# Nanobody mutations against the RelE toxin

The target is the addiction module toxin RelE from Methanosphaera cuniculi.

Target sequence: MVKNTENYSFRYDEQFCKEFNKIIKKRKCPSLKEDFELFKKDIIDDFDEGKLPKKYHRIAGLDSCVTVPAFIVKDFRCHGIKRGKKSGFRIVFLLLDSEVFYFTEIYYKGNKEIEDKERINKLFRNRRK

Starting nanobody, numbered sequentially: QVQLVESGGGVVQPGRSLRLSCAASGSISNIDEMGWYRQAPGKQRELVASISTSADFTNYADSVKGRFTISRDNSKNTMYLQMNSLKPEDTAVYYCYAAPKLVGGSTSRRDDYYWGQGTQVTVSS

Computed backbone of the complex, before any changes:
Amino acid sequence: MVKNTENYSFRYDEQFCKEFNKIIKKRKCPSLKEDFELFKKDIIDDFDEGKLPKKYHRIAGLDSCVTVPAFIVKDFRCHGIKRGKKSGFRIVFLLLDSEVFYFTEIYYKGNKEIEDKERINKLFRNRRK
Amino acid sequence: QVQLVESGGGVVQPGRSLRLSCAASGSISNIDEMGWYRQAPGKQRELVASISTSADFTNYADSVKGRFTISRDNSKNTMYLQMNSLKPEDTAVYYCYAAPKLVGGSTSRRDDYYWGQGTQVTVSS
């Protein structure tokens, strides 16, 4: 009966936004906006329940300055794809303060094999120069 | 330092529309989200809508979905809230806010937000 968290919010990295819009513009997933809204509802439910489904893969190999968990989702569904068929899109996010889903990257696996870990590292390194 | 100046509030009849504006100035390159909260007398301040600064990502409270639309004009550094089909329960002081980008191991915290002065919206016959 007791909820583990009260509210979640969503924040979006600038590069994530550019990638998201490019997918729409190229018509690789025309329903992306609707599908992403459904995904955001699912992620809240999944994290609110206290047990994490297997579809959220922890990202390893990040710099030690990254003090929050990072995840990649490999089974994001595009509505125009048959049920049970993976869309090929990968979504990367951080969970900040157990409350904020910070989306860092979205890409198609056919164009890119692994997530951009350096993008994540830079968010926490900030003044390394 | 970011300064936010709201405008566009007023008194309107139910079913009518209003458009709120929030002009931003100062260190606005450090902001990755803007949006609106509202507070009615005797109630807690609640999120109404938000928009990312570099894309069309928006969030809306369930109570305003389909009626309110948030948008930005980057050439004027101004955010808008179009409020259609207004209801008496939309009556509140509306505050715009701006959220700083994630910096140096810091998390996004509402204590670090910049806030406008608030603008009154009253929906009554």

All structures and outcomes here are computed predictions, with no laboratory measurement behind them.

## Trial 1: F57→Y + L102→Y + G104→V

In CDR2, F57 packs against target Y12, F16, C17, F20 and F36. In CDR3, L102 rests on target L96, Y102 and L123, while G104 grazes L123 and F124. The modelled interaction gets much weaker, and no reliable pose emerges. Added bulk may crowd either hydrophobic patch, but the three effects cannot be separated.

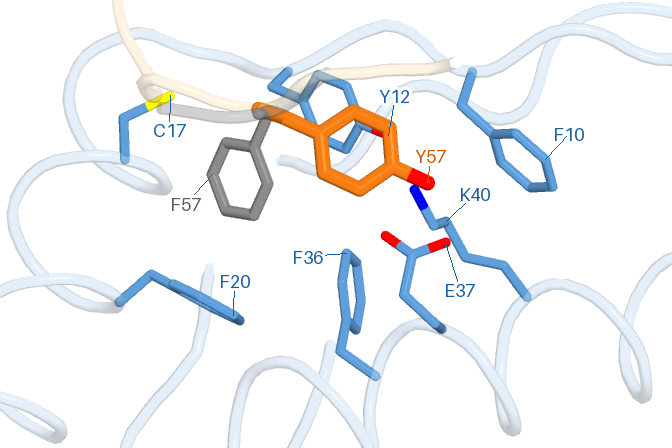
F57→Y overlaid on the parent pose near target Y12, F20 and F36, with the old side chain gray, the new one orange and target residues blue. Here and below, any dashes link polar atoms that lie close in one sampled model; only those that persist from model to model count as bonds in the text.

## Trial 2: F57→V

This mutation shrinks the binder side chain that meets the aromatic cluster of target Y12, F16, F20 and F36. Predicted binding weakens sharply, leaving the nanobody's placement uncertain. Valine is hydrophobic but probably too short to fill the site.

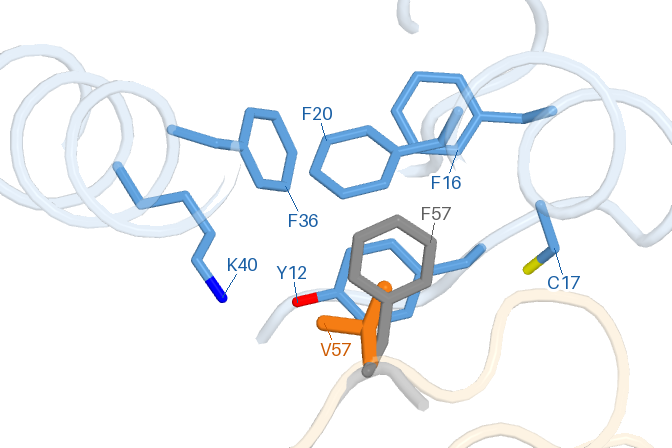
F57→V overlaid on the parent pose near target Y12, F16, F20 and F36.

## Trial 3: E33→F

CDR1 residue E33 lightly touches target strand residues F10 and R11. With phenylalanine, the modelled interaction is far weaker and has no dependable geometry. A bulky ring may fit poorly against the strand's polar backbone.

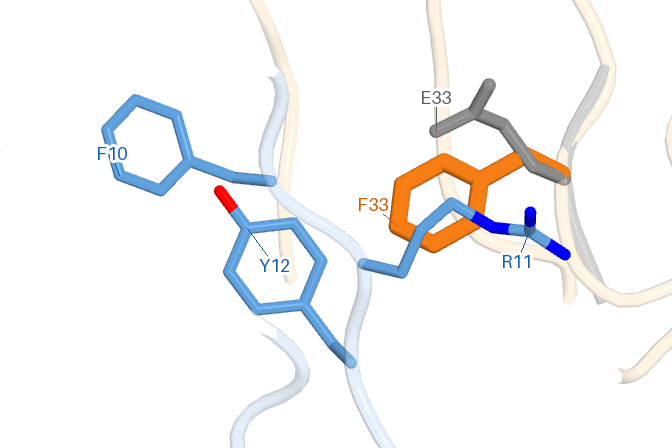
E33→F overlaid on the parent pose near target F10, R11 and Y12.

## Trial 4: F57→Y

Tyrosine, now tried alone, adds a hydroxyl to the binder ring lodged in the target's aromatic cluster. The modelled interaction gets much weaker, without a trustworthy pose. The hydroxyl probably lacks room or a hydrogen-bond partner, and this mutation could by itself account for trial 1.

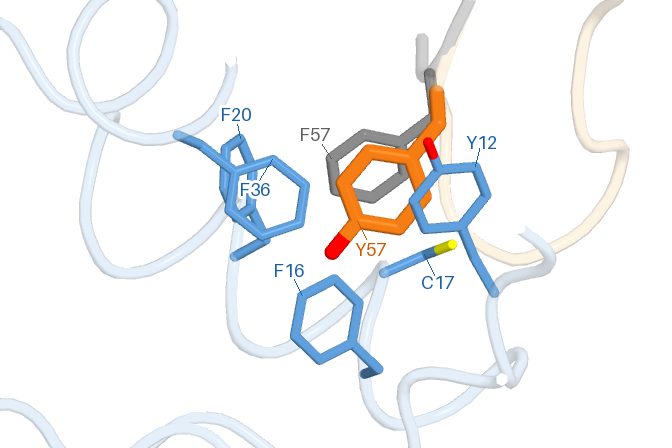
F57→Y overlaid on the parent pose near target Y12, F16, C17, F20 and F36.

## Trial 5: S54→D

S54 in CDR2 skims target helix residues E14, C17 and N21. A large drop in predicted binding follows, and the model cannot place the nanobody with confidence. Repulsion between the aspartate and target E14 is a plausible cause.

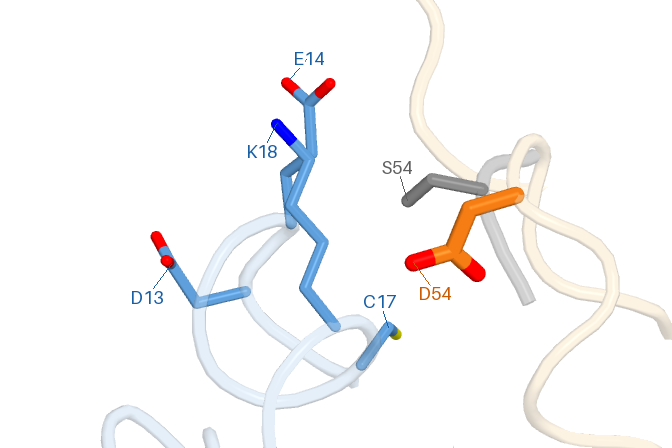
S54→D overlaid on the parent pose near target D13, E14, C17 and K18.

## Trial 6: E33→Q

An amide replaces the binder carboxylate that brushes target F10 and R11. The modelled interaction gets stronger, and this variant becomes the parent sequence. Q33 hydrogen-bonds to the backbone of target F10. Glutamine can donate a hydrogen bond, unlike charged glutamate or phenylalanine, which likely explains the preference.

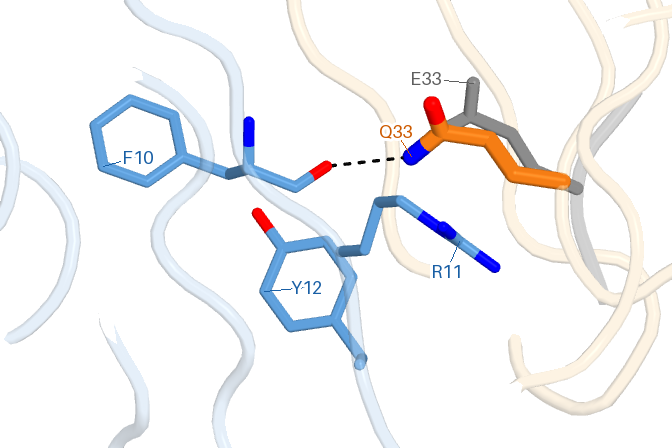
E33→Q beside target F10, R11 and Y12.

## Trial 7: G105→D

G105 in CDR3 shares a main-chain hydrogen bond with target L123. Predicted binding is essentially unchanged, so the parent sequence stays. D105 loses that bond and only grazes target R128, while binder R109 comes to rest on target D97. The loop may compensate by rearranging.

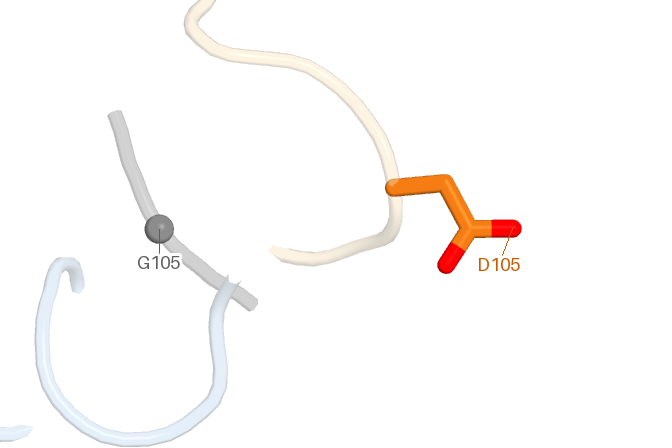
G105→D with the old binder overlaid on the new pose, and no target residue near enough to draw.

## Trial 8: N59→D

N59 in CDR2 hydrogen-bonds to target Y12 and K40. Aspartate strengthens the modelled interaction and joins Q33 in the parent sequence. D59 keeps the bond to target Y12, packs against F10 and forms a salt bridge with K40. That charge pair seems to outweigh repulsion from nearby target E37.

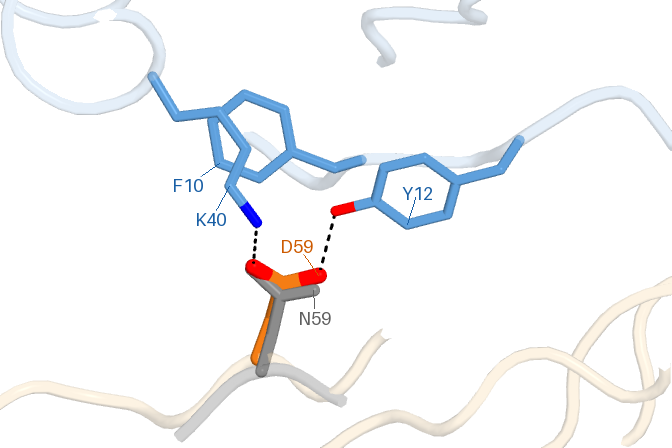
N59→D beside target F10, Y12 and K40.

## Trial 9: N30→K

N30 in CDR1 has no consistent contact with the target. The modelled interaction holds level, and the mutation is not kept. K30 also finds no lasting partner, which probably explains the indifference. A new hydrogen bond between binder S108 and target D97 brings no evident gain.

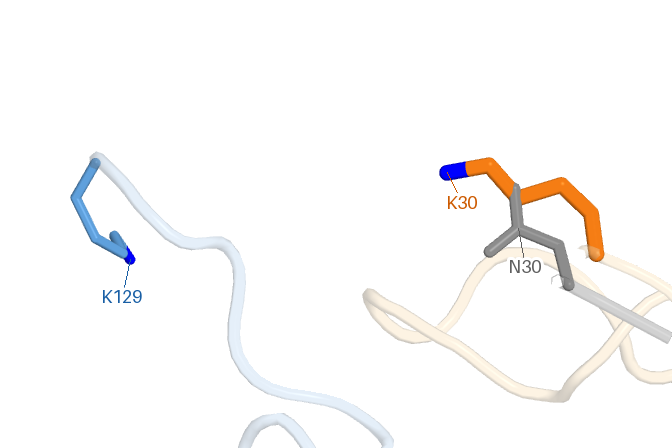
N30→K near target K129.

## Trial 10: T107→S

In the current parent sequence, CDR3 residue T107 makes only glancing contact with target D97. Removing its methyl group leaves predicted binding about the same, and threonine stays. S107 brushes target R127 instead, suggesting a peripheral position.

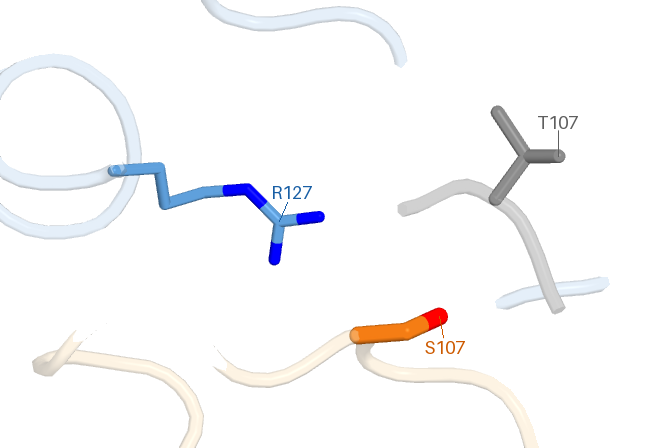
T107→S near target R127, with the old binder overlaid on the new pose.

## Trial 11: S54→L + F57→L + P100→W

Binder S54 just reaches target C17, F57 occupies the aromatic cluster, and CDR3 residue P100 makes a backbone hydrogen bond to target R11. The modelled interaction gets stronger, and all three mutations enter the parent sequence.

L54 packs against target E14 and C17, with a backbone hydrogen bond to N21. L57 retains target Y12, F20 and F36 but gives up F16 and C17. W100 preserves the bond to target R11, and binder D56 gains a salt bridge with target K33. The leucines may share the helix surface well, with L57 reaching farther than valine and lacking tyrosine's hydroxyl. No single mutation can be credited.

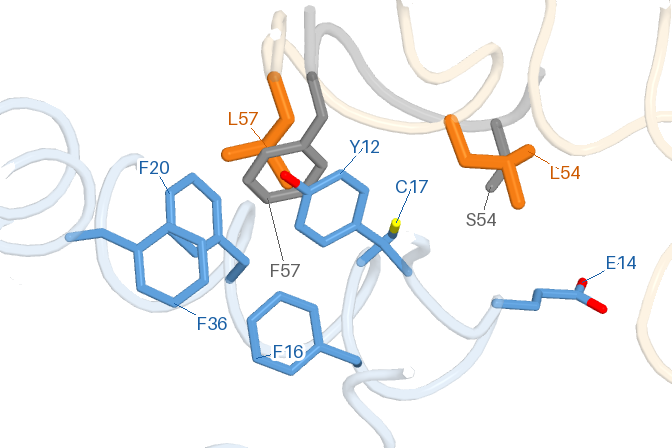
S54→L + F57→L beside target Y12, E14, C17, F20 and F36.

## Trial 12: V103→R

V103 in CDR3 leans on target R128. Arginine makes no appreciable difference to the modelled interaction and is not retained. R103 only skims target L123, and binder R109 loses a backbone hydrogen bond to target D97. Neither original contact appears essential.

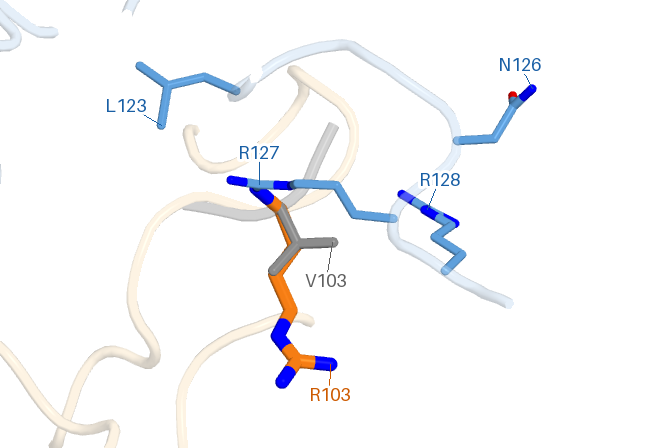
V103→R near target L123, N126, R127 and R128.

## Trial 13: S52→D + G104→A + R110→F

S52 in CDR2 grazes target Y12 and C17. In CDR3, G104 shares a main-chain hydrogen bond with target L123, and R110 forms a salt bridge with target E99. The modelled interaction becomes far weaker, with no credible pose. Burying a charge at position 52, restricting the loop or removing the salt bridge could each contribute.

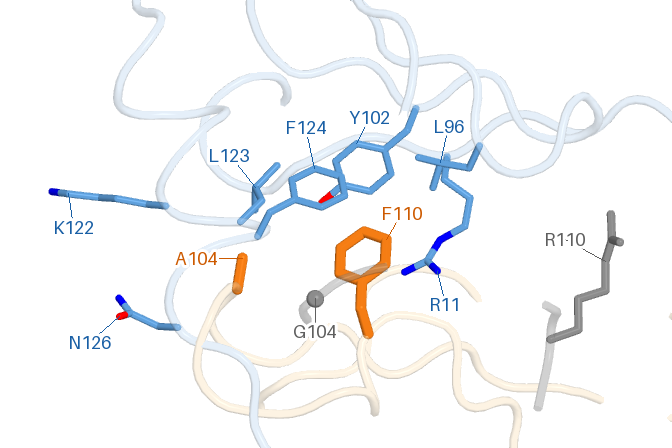
G104→A + R110→F overlaid on the parent pose near target R11, L96, Y102 and L123.

## Trial 14: S52→T + L102→K + S108→I

Binder S52 lightly contacts target Y12 and C17, L102 packs against target Y102 and L123, and CDR3 residue S108 rests on target L96. Together the mutations greatly weaken predicted binding. T52 packs against target Y12 and I108 against L96. K102 keeps target Y102 but loses L123, and the backbone bond from binder R109 to target D97 disappears. Lysine's charge on a hydrophobic patch is a likely culprit, though it is not tested alone.

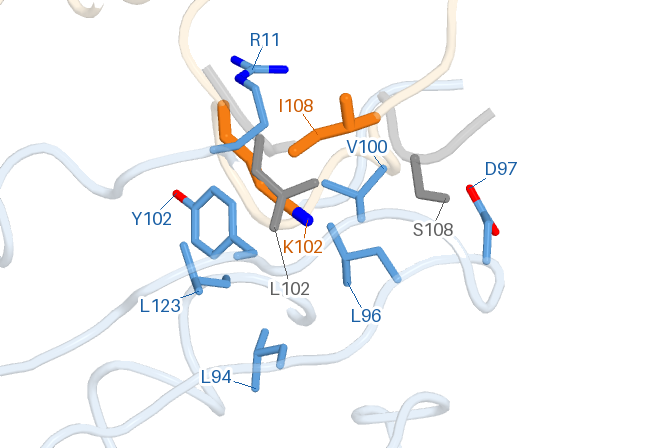
L102→K + S108→I near target L94, L96, Y102 and L123.

## Trial 15: G104→S

Serine replaces the binder glycine whose main chain bonds to target L123. The modelled interaction is about as strong as before, and the parent sequence stands. S104 has no persistent target contact, and binder R109 again loses its backbone bond to target D97. Both bonds look dispensable, so loss of glycine alone is an unlikely explanation for trials 1 and 13.

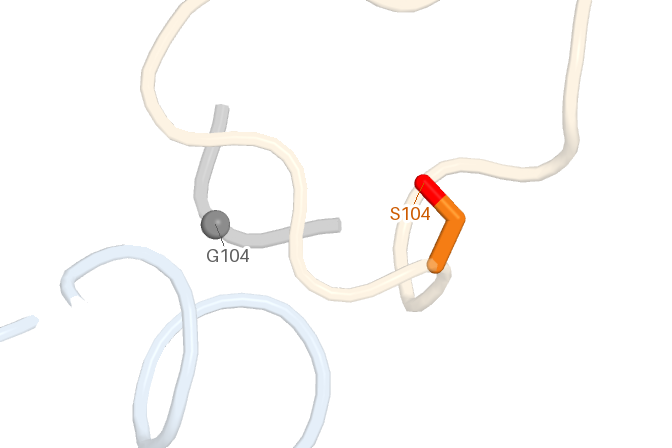
G104→S with the old binder overlaid on the new pose, and no target residue near enough to draw.

## The final design and what the target wants

The best design carries E33→Q + S54→L + F57→L + N59→D + P100→W. Its modelled interaction is much stronger than that of the starting nanobody, and its interface is predicted with confidence.

Final sequence: QVQLVESGGGVVQPGRSLRLSCAASGSISNIDQMGWYRQAPGKQRELVASISTLADLTDYADSVKGRFTISRDNSKNTMYLQMNSLKPEDTAVYYCYAAWKLVGGSTSRRDDYYWGQGTQVTVSS

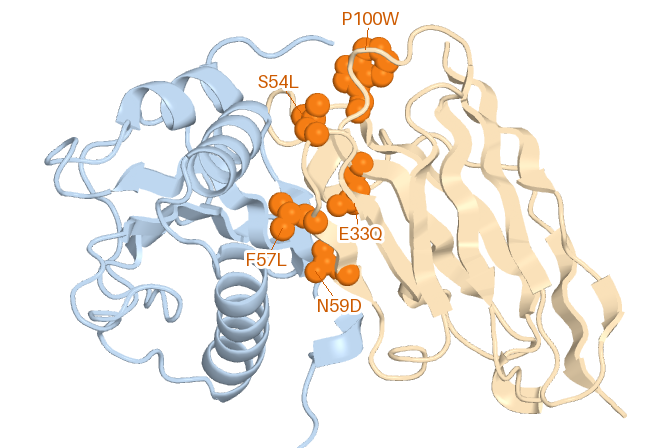
The whole final complex, with the target pale blue, the binder pale orange and the mutated side chains as orange spheres.

The predictions favor a sizeable, nonpolar side chain at binder position 57, against target Y12, F20 and F36. Phenylalanine serves, as does leucine in the company of L54 and W100. Nearby, they favor glutamine at 33 to hydrogen-bond to the backbone of target F10, and aspartate at 59 to pair with target K40.

The best design also places leucines at 54, on target E14 and C17, and at 102, on target Y102 and L123. Binder D32, D56 and R110 form salt bridges with target R11, K33 and E99, respectively. None of these contributions is isolated. Binder positions 30, 103, 104, 105 and 107 each accept a substitution with little predicted effect.

The predictions argue against valine or tyrosine at binder position 57, phenylalanine at 33 and aspartate at 54. Tyrosine or lysine at 102, aspartate at 52 and removal of R110 also warrant caution, although the evidence comes only from combined mutations.